# Antibody mutations against an Id-2-related protein

The target is DNA-binding protein inhibitor Id-2-related protein: MSLTPELVAELEVLALFPLDSSQEGLKIHQTAAPKHIAAAQRLFDKDLTDQPDGGYLTSLGRDAAQNVQTVLTILREQETA

The starting binder is an antibody Fv: VH: QVQLQQPGAELVRPGASVKLSCKASGYTSNFLVINWFKQRPDQGLEWIGRIEAYSGEAHYNQKFKDKAILTVDRSSSTAYMQLSSLTSEDSAVYYCTRWVVPEETYSWVGYWGQGTSVTVSS VL: DVVMTQTPLSLPVSLGDQASISCRSSQTLLSSAGDNYLHWYLQKPGQSPKLLIYKASNRASGVPDRFSGSGSGTDFTLKISRVEAEDLGVYFCSQRLGLSQTFGGGTKLEIK

Computed backbone of the complex, before any changes:
């Protein structure tokens, strides 16, 4: 199974969400890269967020974002500084 | 081939409670999200709320938060809505719905149950 | 809450006529990605609503091409180029720019 450019962009947006506070959301500003603006909307269409430009994660979105951020943390910690 | 199965009718007395079911058949995903709507004879549709099967978390229209309780049995893919303290204003058809965006097409597919007609009468 | 206003409330037609239904929202439904979160449904007598058009202009699977949607922001239109008997019923517009949804009051398409 390969990652499409669309899926990669969705994972990138999920990685931006703050996970240490449910009081914070995310807004993908209209000046962001077009791929991320479109990905934010696809996350909303998939019921992972509460607004097309980000907002707050749903319960499913929080789980997805947490998993994405955990994987990225592990991969980045294996990098040589 | 996803179907949302709802009982056709419920006859209940004022002041009682009723629990309506919505079974998602032909669908095996763990990521069921179900929305509920009320439609009275004047043809208005009102959103009641939604529930995520993954967490059991529900979000409500403020108008209905003291009237409806949404729950889900993830193992049977069945969502429930309990309506309490029933009055004649609660007589309506209640629908459950599910929307999906298939990955390959990104076209929305909307599934609606057949609706449950709730009649509150003495 | 986003208020949805439909006109007309009743639309009598002859079979084969063109029909046009208007929907107006109290807030813009246009997303940053350029999509309008405005949807159209048809409810035939005795049936549940069925999705016709999503995101203002996209036909749902199985919907004939005589149905078309247009508009952006706050003003939207559903057109039926040649009305058939199976098209009769009540049409609703709705918005879903967040987790909640609101509906217009409906337009009954009926025979003159």
């Amino acid at each position: 199974m390969s990652l499409t450019p669309e899926l990669v962009a969705e994972l990138e947006v999920l990685a931006l969400f703050p996970l240490d506070s449910s009081q914070e959301g995310l807004k993908i500003h209209q000046t962001a890269a077009p791929k991320h603006i479109a990905a934010a909307q696809r996350l909303f269409d998939k019921d992972l967020t509460d607004q097309p430009d980000g907002g707050y994660l749903t319960s499913l979105g929080r789980d997805a974002a947490q998993n994405v951020q955990t994987v990225l943390t592990i991969l980045r910690e294996q990098e040589t500084a | 081939q996803v179907q949302l199965q709802q009982p056709g009718a419920e006859l209940v007395r004022p002041g009682a409670s009723v629990k309506l079911s919505c079974k998602a058949s032909g669908y095996t995903s763990n990521f069921l999200v179900i929305n509920w709507f009320k439609q009275r004879p004047d043809q208005g549709l009102e959103w009641i709320g939604r529930i995520e099967a993954y967490s059991g978390e529900a979000h409500y229209n403020q108008k209905f938060k003291d009237k409806a309780i949404l729950t889900v049995d993830r193992s049977s893919s069945t969502a429930y809505m309990q309506l309490s303290s029933l009055t004649s204003e609660d007589s309506a058809v209640y629908y459950c719905t599910r929307w999906v965006v298939p990955e390959e097409t990104y076209s929305w597919v909307g599934y609606w149950g057949q609706g449950t007609s709730v009649t509150v009468s003495s | 809450d986003v208020v949805m206003t439909q006109t007309p409330l009743s639309l009598p037609v002859s079979l084969g006529d063109q029909a046009s239904i208007s929907c107006r929202s109290s807030q813009t439904l246009l997303s940053s990605a350029g999509d309008n979160y405005l949807h159209w449904y048809l409810q035939k007598p005795g049936q549940s609503p069925k999705l016709l058009i999503y995101k203002a202009s996209n036909r749902a699977s199985g919907v004939p091409d005589r149905f078309s949607g247009s508009g952006s922001g706050t003003d939207f239109t559903l057109k039926i180029s040649r009305v058939e008997a199976e098209d009769l019923g009540v049409y609703f517009c709705s918005q879903r720019l967040g987790l909640s949804q609101t509906f217009g009051g409906g337009t009954k398409l009926e025979i003159k």

All structures and binding effects here are computed, not measured. H: and L: mark heavy- and light-chain residues, numbered sequentially along each chain; unprefixed residues belong to the target.

The site spans two helical stretches and the acidic loop between them. CDR-L1 lies against the helix carrying Q41, F44 and D45, with CDR-H3 alongside at R42 and D45. In the loop, CDR-L3 covers D50 and P52, while CDR-H1 and CDR-H2 meet the helix bearing S59, L60 and D63. Salt bridges join L:K55 to D45, and both H:R50 and L:R96 to D47.

Each mutant is built on and compared with the incumbent, the best design so far.

## L:D35P

L:D35, in CDR-L1, rests against Q41 and hydrogen-bonds to it. Computed against the incumbent, L:D35P is strongly negative for binding.

The mutant has no reliable bound structure. Proline cannot supply aspartate's side-chain hydrogen bond, and its ring may also distort the loop.

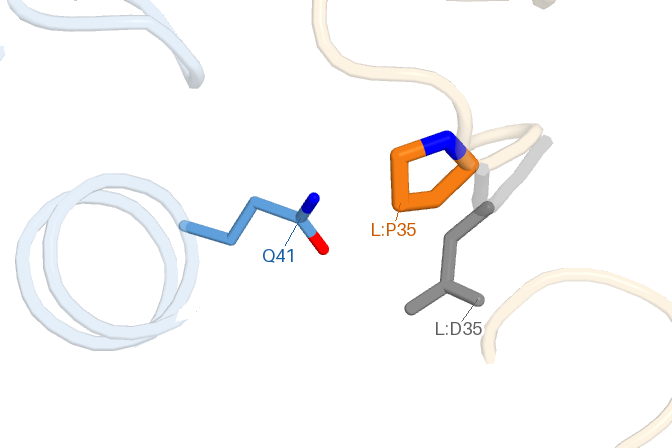
L:D35P beside Q41, with the old side chain gray, the new one orange and target residues blue. These views use one predicted model apiece and draw its polar contacts as dashes; some don't hold up in repeat predictions, and the text doesn't count them.

## H:S55R + L:R96P

H:S55, in CDR-H2, hydrogen-bonds to S59, and L:R96, in CDR-L3, pairs with D47. For this mutant, predicted affinity declines sharply.

No dependable pose emerges. Proline removes a salt bridge, and arginine may be too long for serine's place, but their effects cannot be separated.

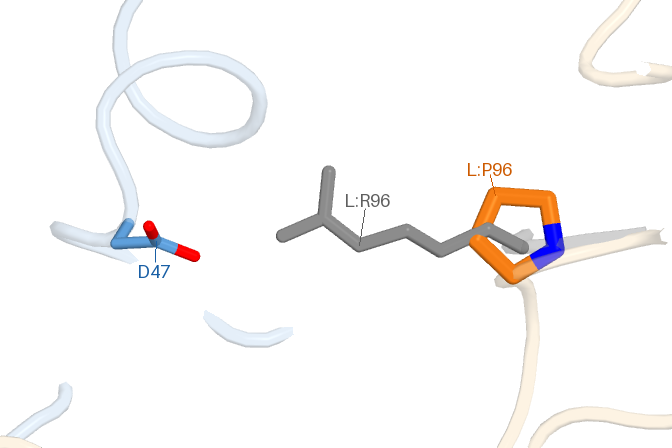
L:R96P near D47, with the mutant overlaid on the incumbent's pose.

## H:F31E + H:E52K

H:F31, in CDR-H1, packs against L60. H:E52, in CDR-H2, touches S59 and hydrogen-bonds to the backbone of S59 and L60. The mutant's modelled affinity falls steeply.

Its placement on the target is uncertain. Glutamate is a poor partner for leucine, and lysine cannot accept hydrogen bonds from backbone amides as a carboxylate can. Either mutation could be responsible.

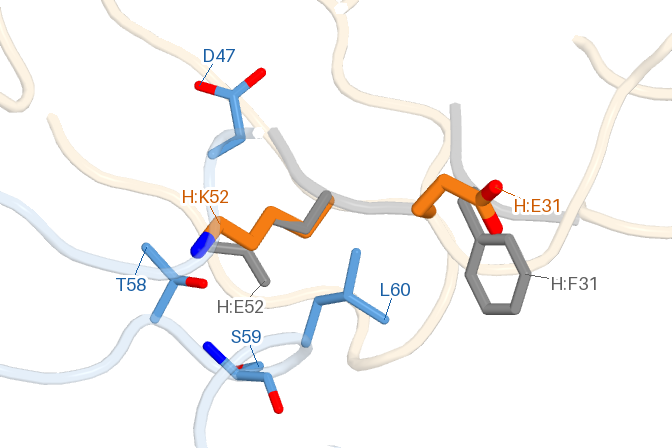
H:F31E + H:E52K overlaid on the incumbent's pose, near D47, T58, S59 and L60.

## L:S32L

L:S32, in CDR-L1, only grazes I37 and D53. I'd call L:S32L a winner for predicted binding, and it becomes the incumbent.

Leucine reaches the loop residues I28, H29 and Q30, along with I37 on the helix. The gain probably comes from burying nonpolar surface that serine is too short to cover.

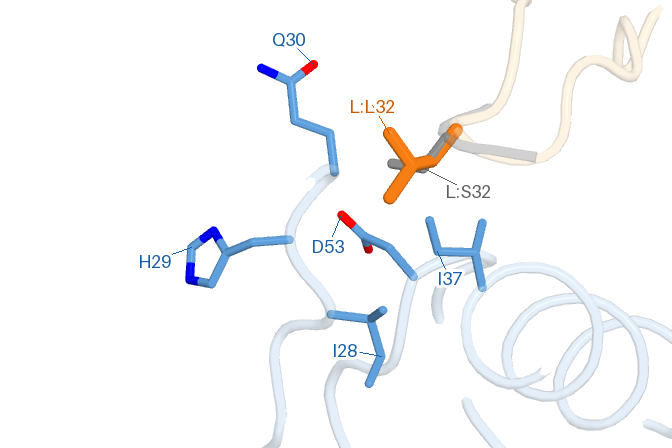
L:S32L among I28, H29, Q30, I37 and D53.

## L:Y37W

L:Y37, in CDR-L1, contacts Q41, F44, D45 and P52, and hydrogen-bonds to Q41 and D45. Following L:Y37W, predicted binding is greatly reduced.

The complex cannot be modelled with confidence. Tryptophan keeps an aromatic face but lacks the hydroxyl, and may be too wide for this space.

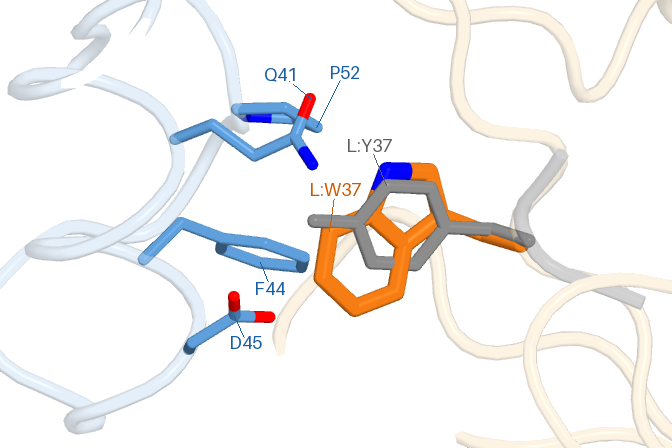
L:Y37W with Q41, F44, D45 and P52.

## L:L32I

L:L32 lies against I28, H29, Q30 and I37. With L:L32I present, the binder's grip is expected to hold about steady, so the incumbent stays.

Isoleucine keeps I28, Q30 and I37, and trades H29 for D53. The patch seems to care more about hydrophobic bulk than exact branching.

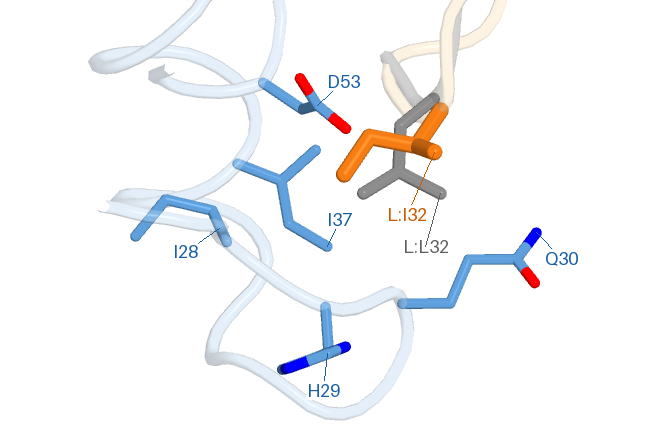
L:L32I among I28, H29, Q30, I37 and D53.

## H:G110H

H:G110, in CDR-H3, has no persistent contact with the target. Computed against the incumbent, H:G110H is positive for binding and is carried forward.

Histidine makes no lasting contact either, so the interface does not explain the gain. Replacing a flexible glycine might steady the loop, but that is conjecture.

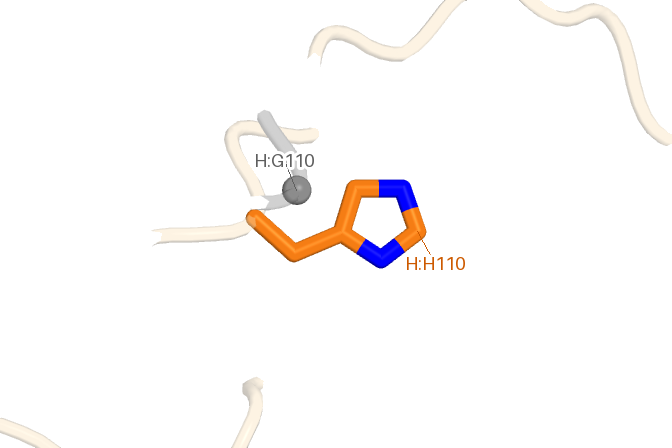
H:G110H, with no target residue near enough to draw.

## L:Y37H

L:Y37 spans Q41, F44, D45 and P52, with hydrogen bonds to Q41 and D45. For the L:Y37H mutant, computed affinity declines heavily.

Histidine still bonds to Q41 and touches F44 and P52, but loses D45. L:D35 also gives up its Q41 hydrogen bond and sits near the like-charged D45, while L:L32 loses a contact with D53 seen in the incumbent. The smaller ring apparently cannot hold this local arrangement together.

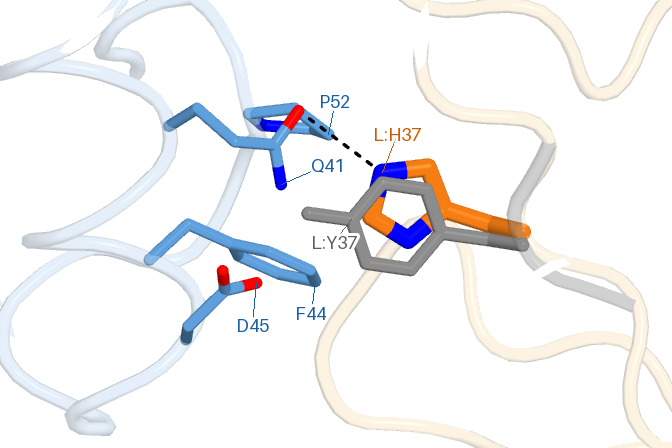
L:Y37H with Q41, F44, D45 and P52.

## H:L32Y + L:Y37I

H:L32, in CDR-H1, has no stable target contact, whereas L:Y37 packs on Q41, F44, D45 and P52 and bonds to Q41 and D45. The mutant's predicted affinity decreases.

H:Y32 stays clear of the target, and L:I37 merely brushes Q41 and F44. L:A33 gains contact with I37, but the H:S55–S59 and L:D35–Q41 hydrogen bonds disappear, and L:D35 again lies near D45. Losing the light-chain tyrosine is the likelier cause, though it is not isolated here.

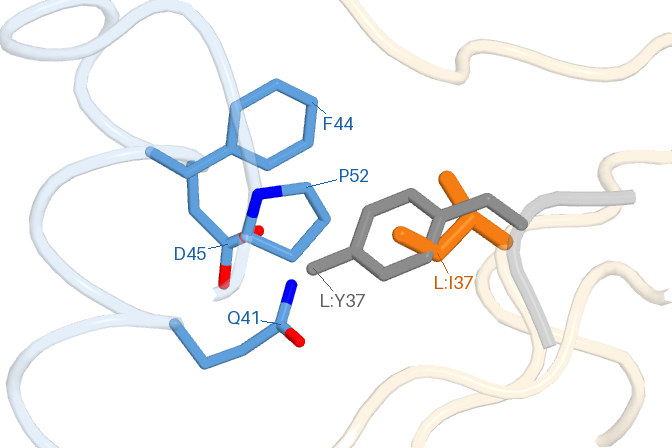
L:Y37I with Q41, F44, D45 and P52.

## H:L32W + L:L32D

H:L32 makes no steady contact, while the incumbent's L:L32 covers I28, H29, Q30, I37 and D53. I'd call this pair a heavy loser for predicted binding.

H:W32 finds no lasting partner. L:D32 abandons the leucine's packing and puts a negative charge near D53; the L:S31–P52 contact and the L:Y37–Q41 hydrogen bond also go. Lost burial and repulsion are plausible causes, although the tryptophan may contribute.

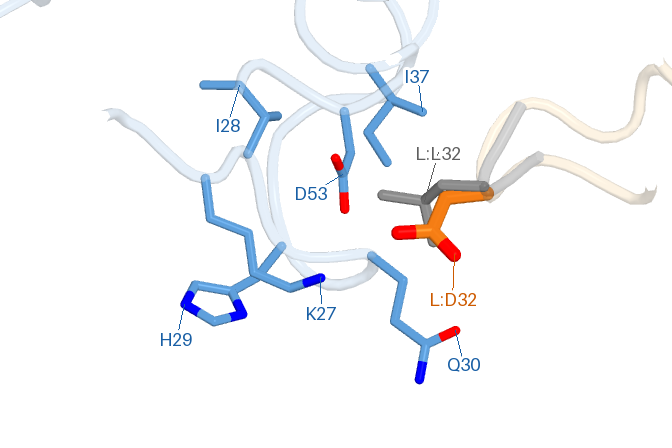
L:L32D near K27, I28, H29, Q30, I37 and D53.

## L:L97M

L:L97, in CDR-L3, sits against P52. Following L:L97M, modelled binding is essentially unaltered, and the mutation is not kept at this step.

Methionine covers P52 too, suggesting that either nonpolar chain suits the proline ring. The L:Y37–Q41 hydrogen bond is lost without evident net cost.

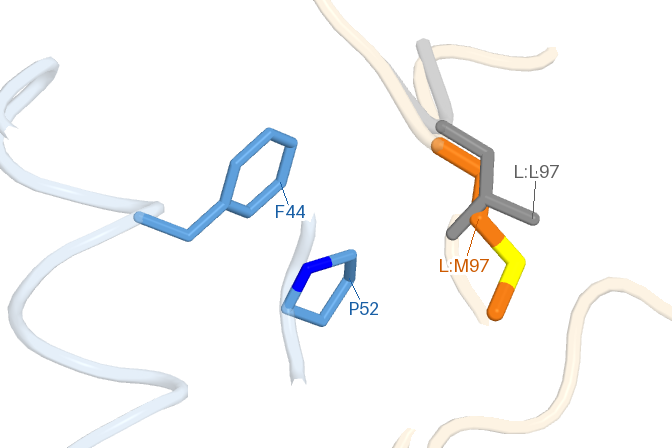
L:L97M beside F44 and P52.

## H:Y54F + L:L32D

H:Y54, in CDR-H2, touches L60 and D63 and hydrogen-bonds to D63. L:L32 covers I28, H29, Q30, I37 and D53. With both mutations present, the binder's hold is predicted to loosen greatly.

Lacking the hydroxyl, H:F54 keeps only L60. L:D32 touches and hydrogen-bonds to Q30 but again lies near D53, and L:Y37 loses its bond to Q41. Both L:L32D mutants fare badly, which implicates the aspartate and leaves the cost of H:Y54F unknown.

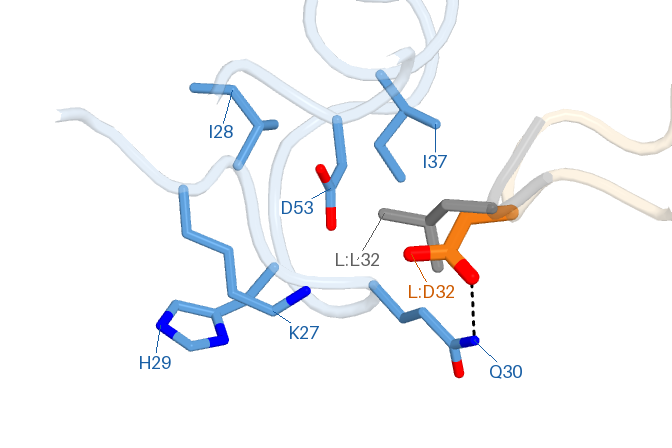
L:L32D with K27, I28, H29, Q30, I37 and D53.

## L:A33P

L:A33, in CDR-L1, nestles against Q41. Computed against the incumbent, L:A33P is strongly negative for binding.

No trustworthy pose is found. Proline removes a backbone NH and restricts the chain, which may displace neighbors such as L:L32 and L:D35.

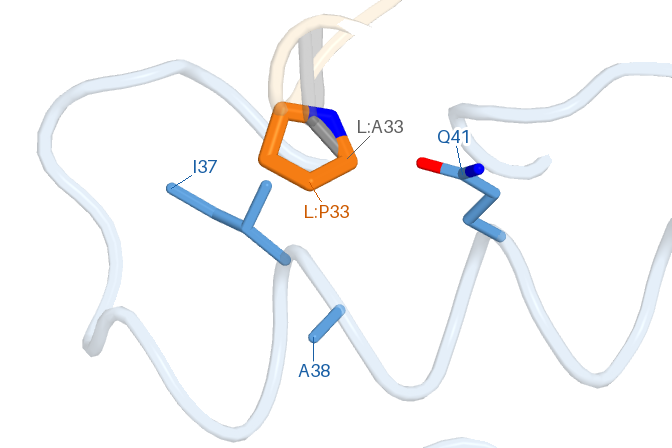
L:A33P beside I37, A38 and Q41.

## H:L32Y + H:W108I

H:L32 has no steady partner on the target, and H:W108, in CDR-H3, leans on D45. For this mutant, predicted affinity holds roughly steady, leaving the incumbent in place.

Neither new side chain makes a lasting contact. H:Y106 picks up R42, a starting contact absent from the incumbent, while H:S55 loses its bond to S59. The tryptophan looks dispensable, though opposing effects could be cancelling.

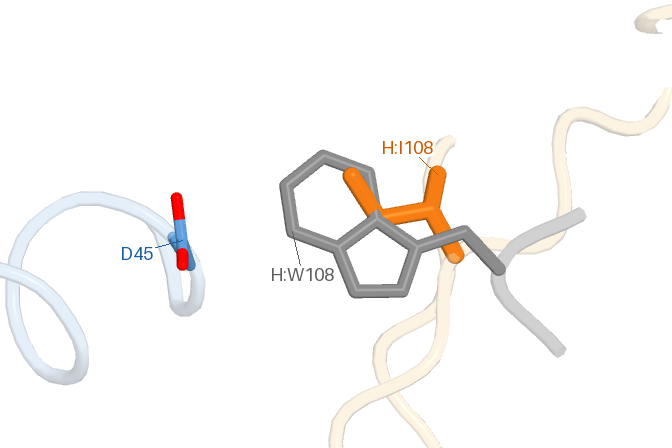
H:W108I near D45.

## L:Y37R

L:Y37 fits among Q41, F44, D45 and P52, hydrogen-bonding to Q41 and D45. The L:Y37R mutant's computed affinity drops sharply.

The binding geometry is unresolved. Arginine could in principle pair with D45, but its flexible, charged chain probably cannot replace a ring seated against F44 and P52.

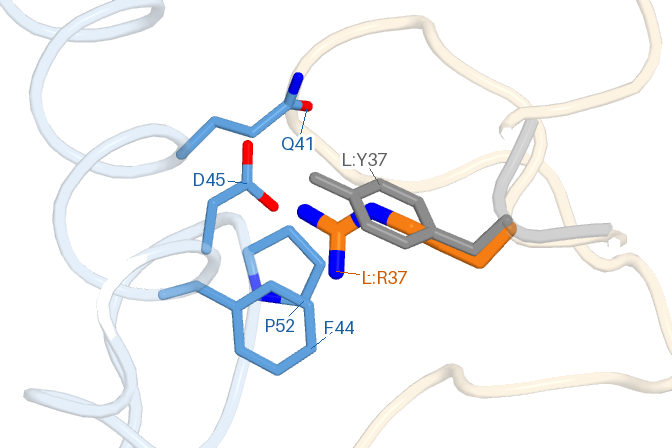
L:Y37R overlaid on the incumbent's pose, with Q41, F44, D45 and P52.

## H:W108L + L:L97M

H:W108 contacts D45, and L:L97 contacts P52. I'd call this combination a winner for predicted binding, and both mutations enter the incumbent.

H:L108 keeps D45 and L:M97 keeps P52. H:V101 adds K46 and H:Y106 gains E6 and R42, while the L:Y37–Q41 hydrogen bond lapses. Since L:L97M alone is neutral, the gain points to H:W108L, by itself or with the methionine. Leucine may let CDR-H3 settle closer while preserving the D45 contact that isoleucine loses.

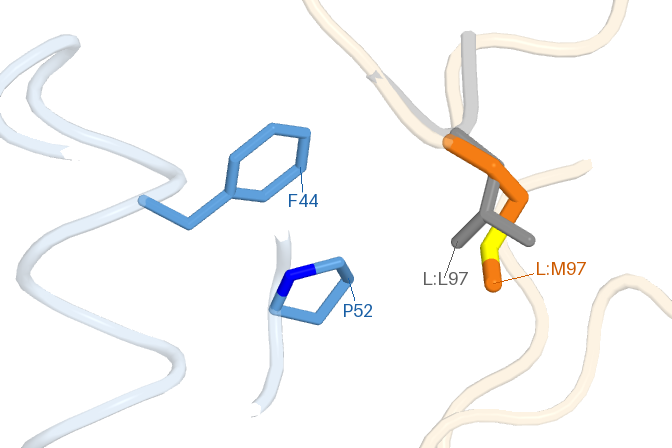
L:L97M with F44 and P52.

## H:L108R + L:L32N

H:L108 rests on D45, and L:L32 on I28, H29, Q30, I37 and D53. Following these mutations, predicted binding is much reduced, and the incumbent stays.

H:R108 hydrogen-bonds to the backbone of D45 without forming a salt bridge. L:N32 touches Q30 and D53 and bonds to D53, but leaves I28, H29 and I37. H:V101 loses D45 and H:Y106 loses E6. The new hydrogen bonds apparently fail to repay the lost packing, though neither mutation can be blamed alone.

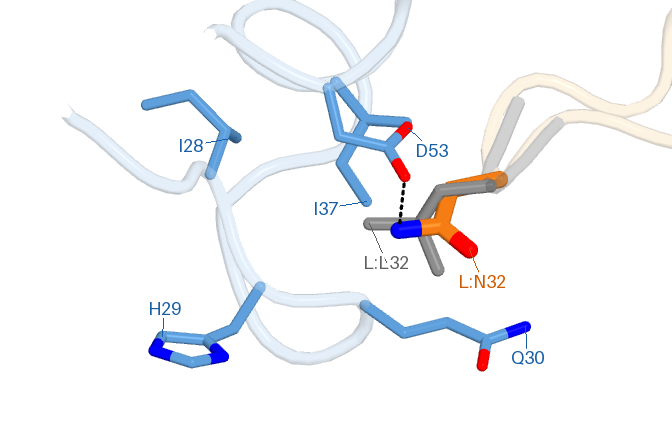
L:L32N among I28, H29, Q30, I37 and D53.

## The final design

The best design carries L:S32L, H:G110H, H:W108L and L:L97M: VH: QVQLQQPGAELVRPGASVKLSCKASGYTSNFLVINWFKQRPDQGLEWIGRIEAYSGEAHYNQKFKDKAILTVDRSSSTAYMQLSSLTSEDSAVYYCTRWVVPEETYSLVHYWGQGTSVTVSS VL: DVVMTQTPLSLPVSLGDQASISCRSSQTLLSLAGDNYLHWYLQKPGQSPKLLIYKASNRASGVPDRFSGSGSGTDFTLKISRVEAEDLGVYFCSQRMGLSQTFGGGTKLEIK

It is predicted to bind far better than the starting antibody, with moderate confidence in the modelled interface.

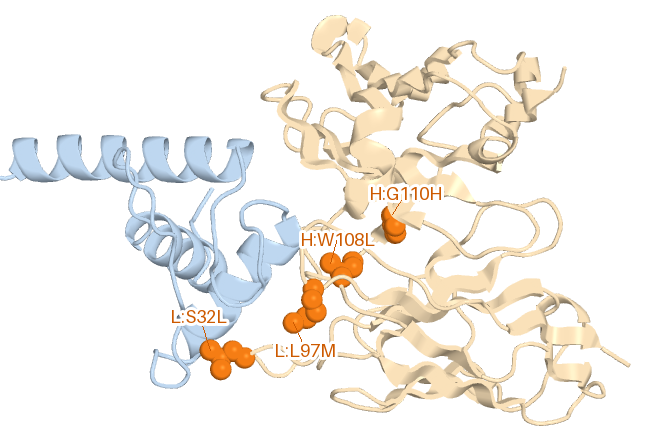
The final complex, with the target pale blue, the binder pale orange and side chains that differ from the start as orange spheres.

## What this target wants

The predictions favor a CDR-L1 that fits closely around the Q41 helix. Keep tyrosine at L:37, with its ring against F44 and P52 and its hydroxyl bonded to D45; its bond to Q41 appears expendable. Mutants with tryptophan, histidine, arginine or isoleucine there all fare worse. At L:32, leucine or isoleucine suits the patch around I28 and I37. Keep L:A33 and L:D35 against Q41.

In CDR-H3, the predictions favor leucine at H:108 beside D45, with H:V101 and H:Y106 extending the contact surface, and histidine at H:110 for reasons that remain unclear. At L:97, leucine or methionine covers P52, though H:L108 is tested only with methionine.

The salt bridges from L:K55 to D45 and from H:R50 and L:R96 to D47 persist in the final model, as do the contacts of H:F31, H:E52, H:Y54 and H:S55 along the S59–D63 helix. Retaining them is prudent, although none is tested alone.

The predictions argue against proline at L:33 or L:35, against aspartate near D53, and, less firmly, against asparagine at L:32. Although the site is acidic, no mutant that introduces lysine or arginine improves predicted binding; well-fitted nonpolar packing is the better-supported route.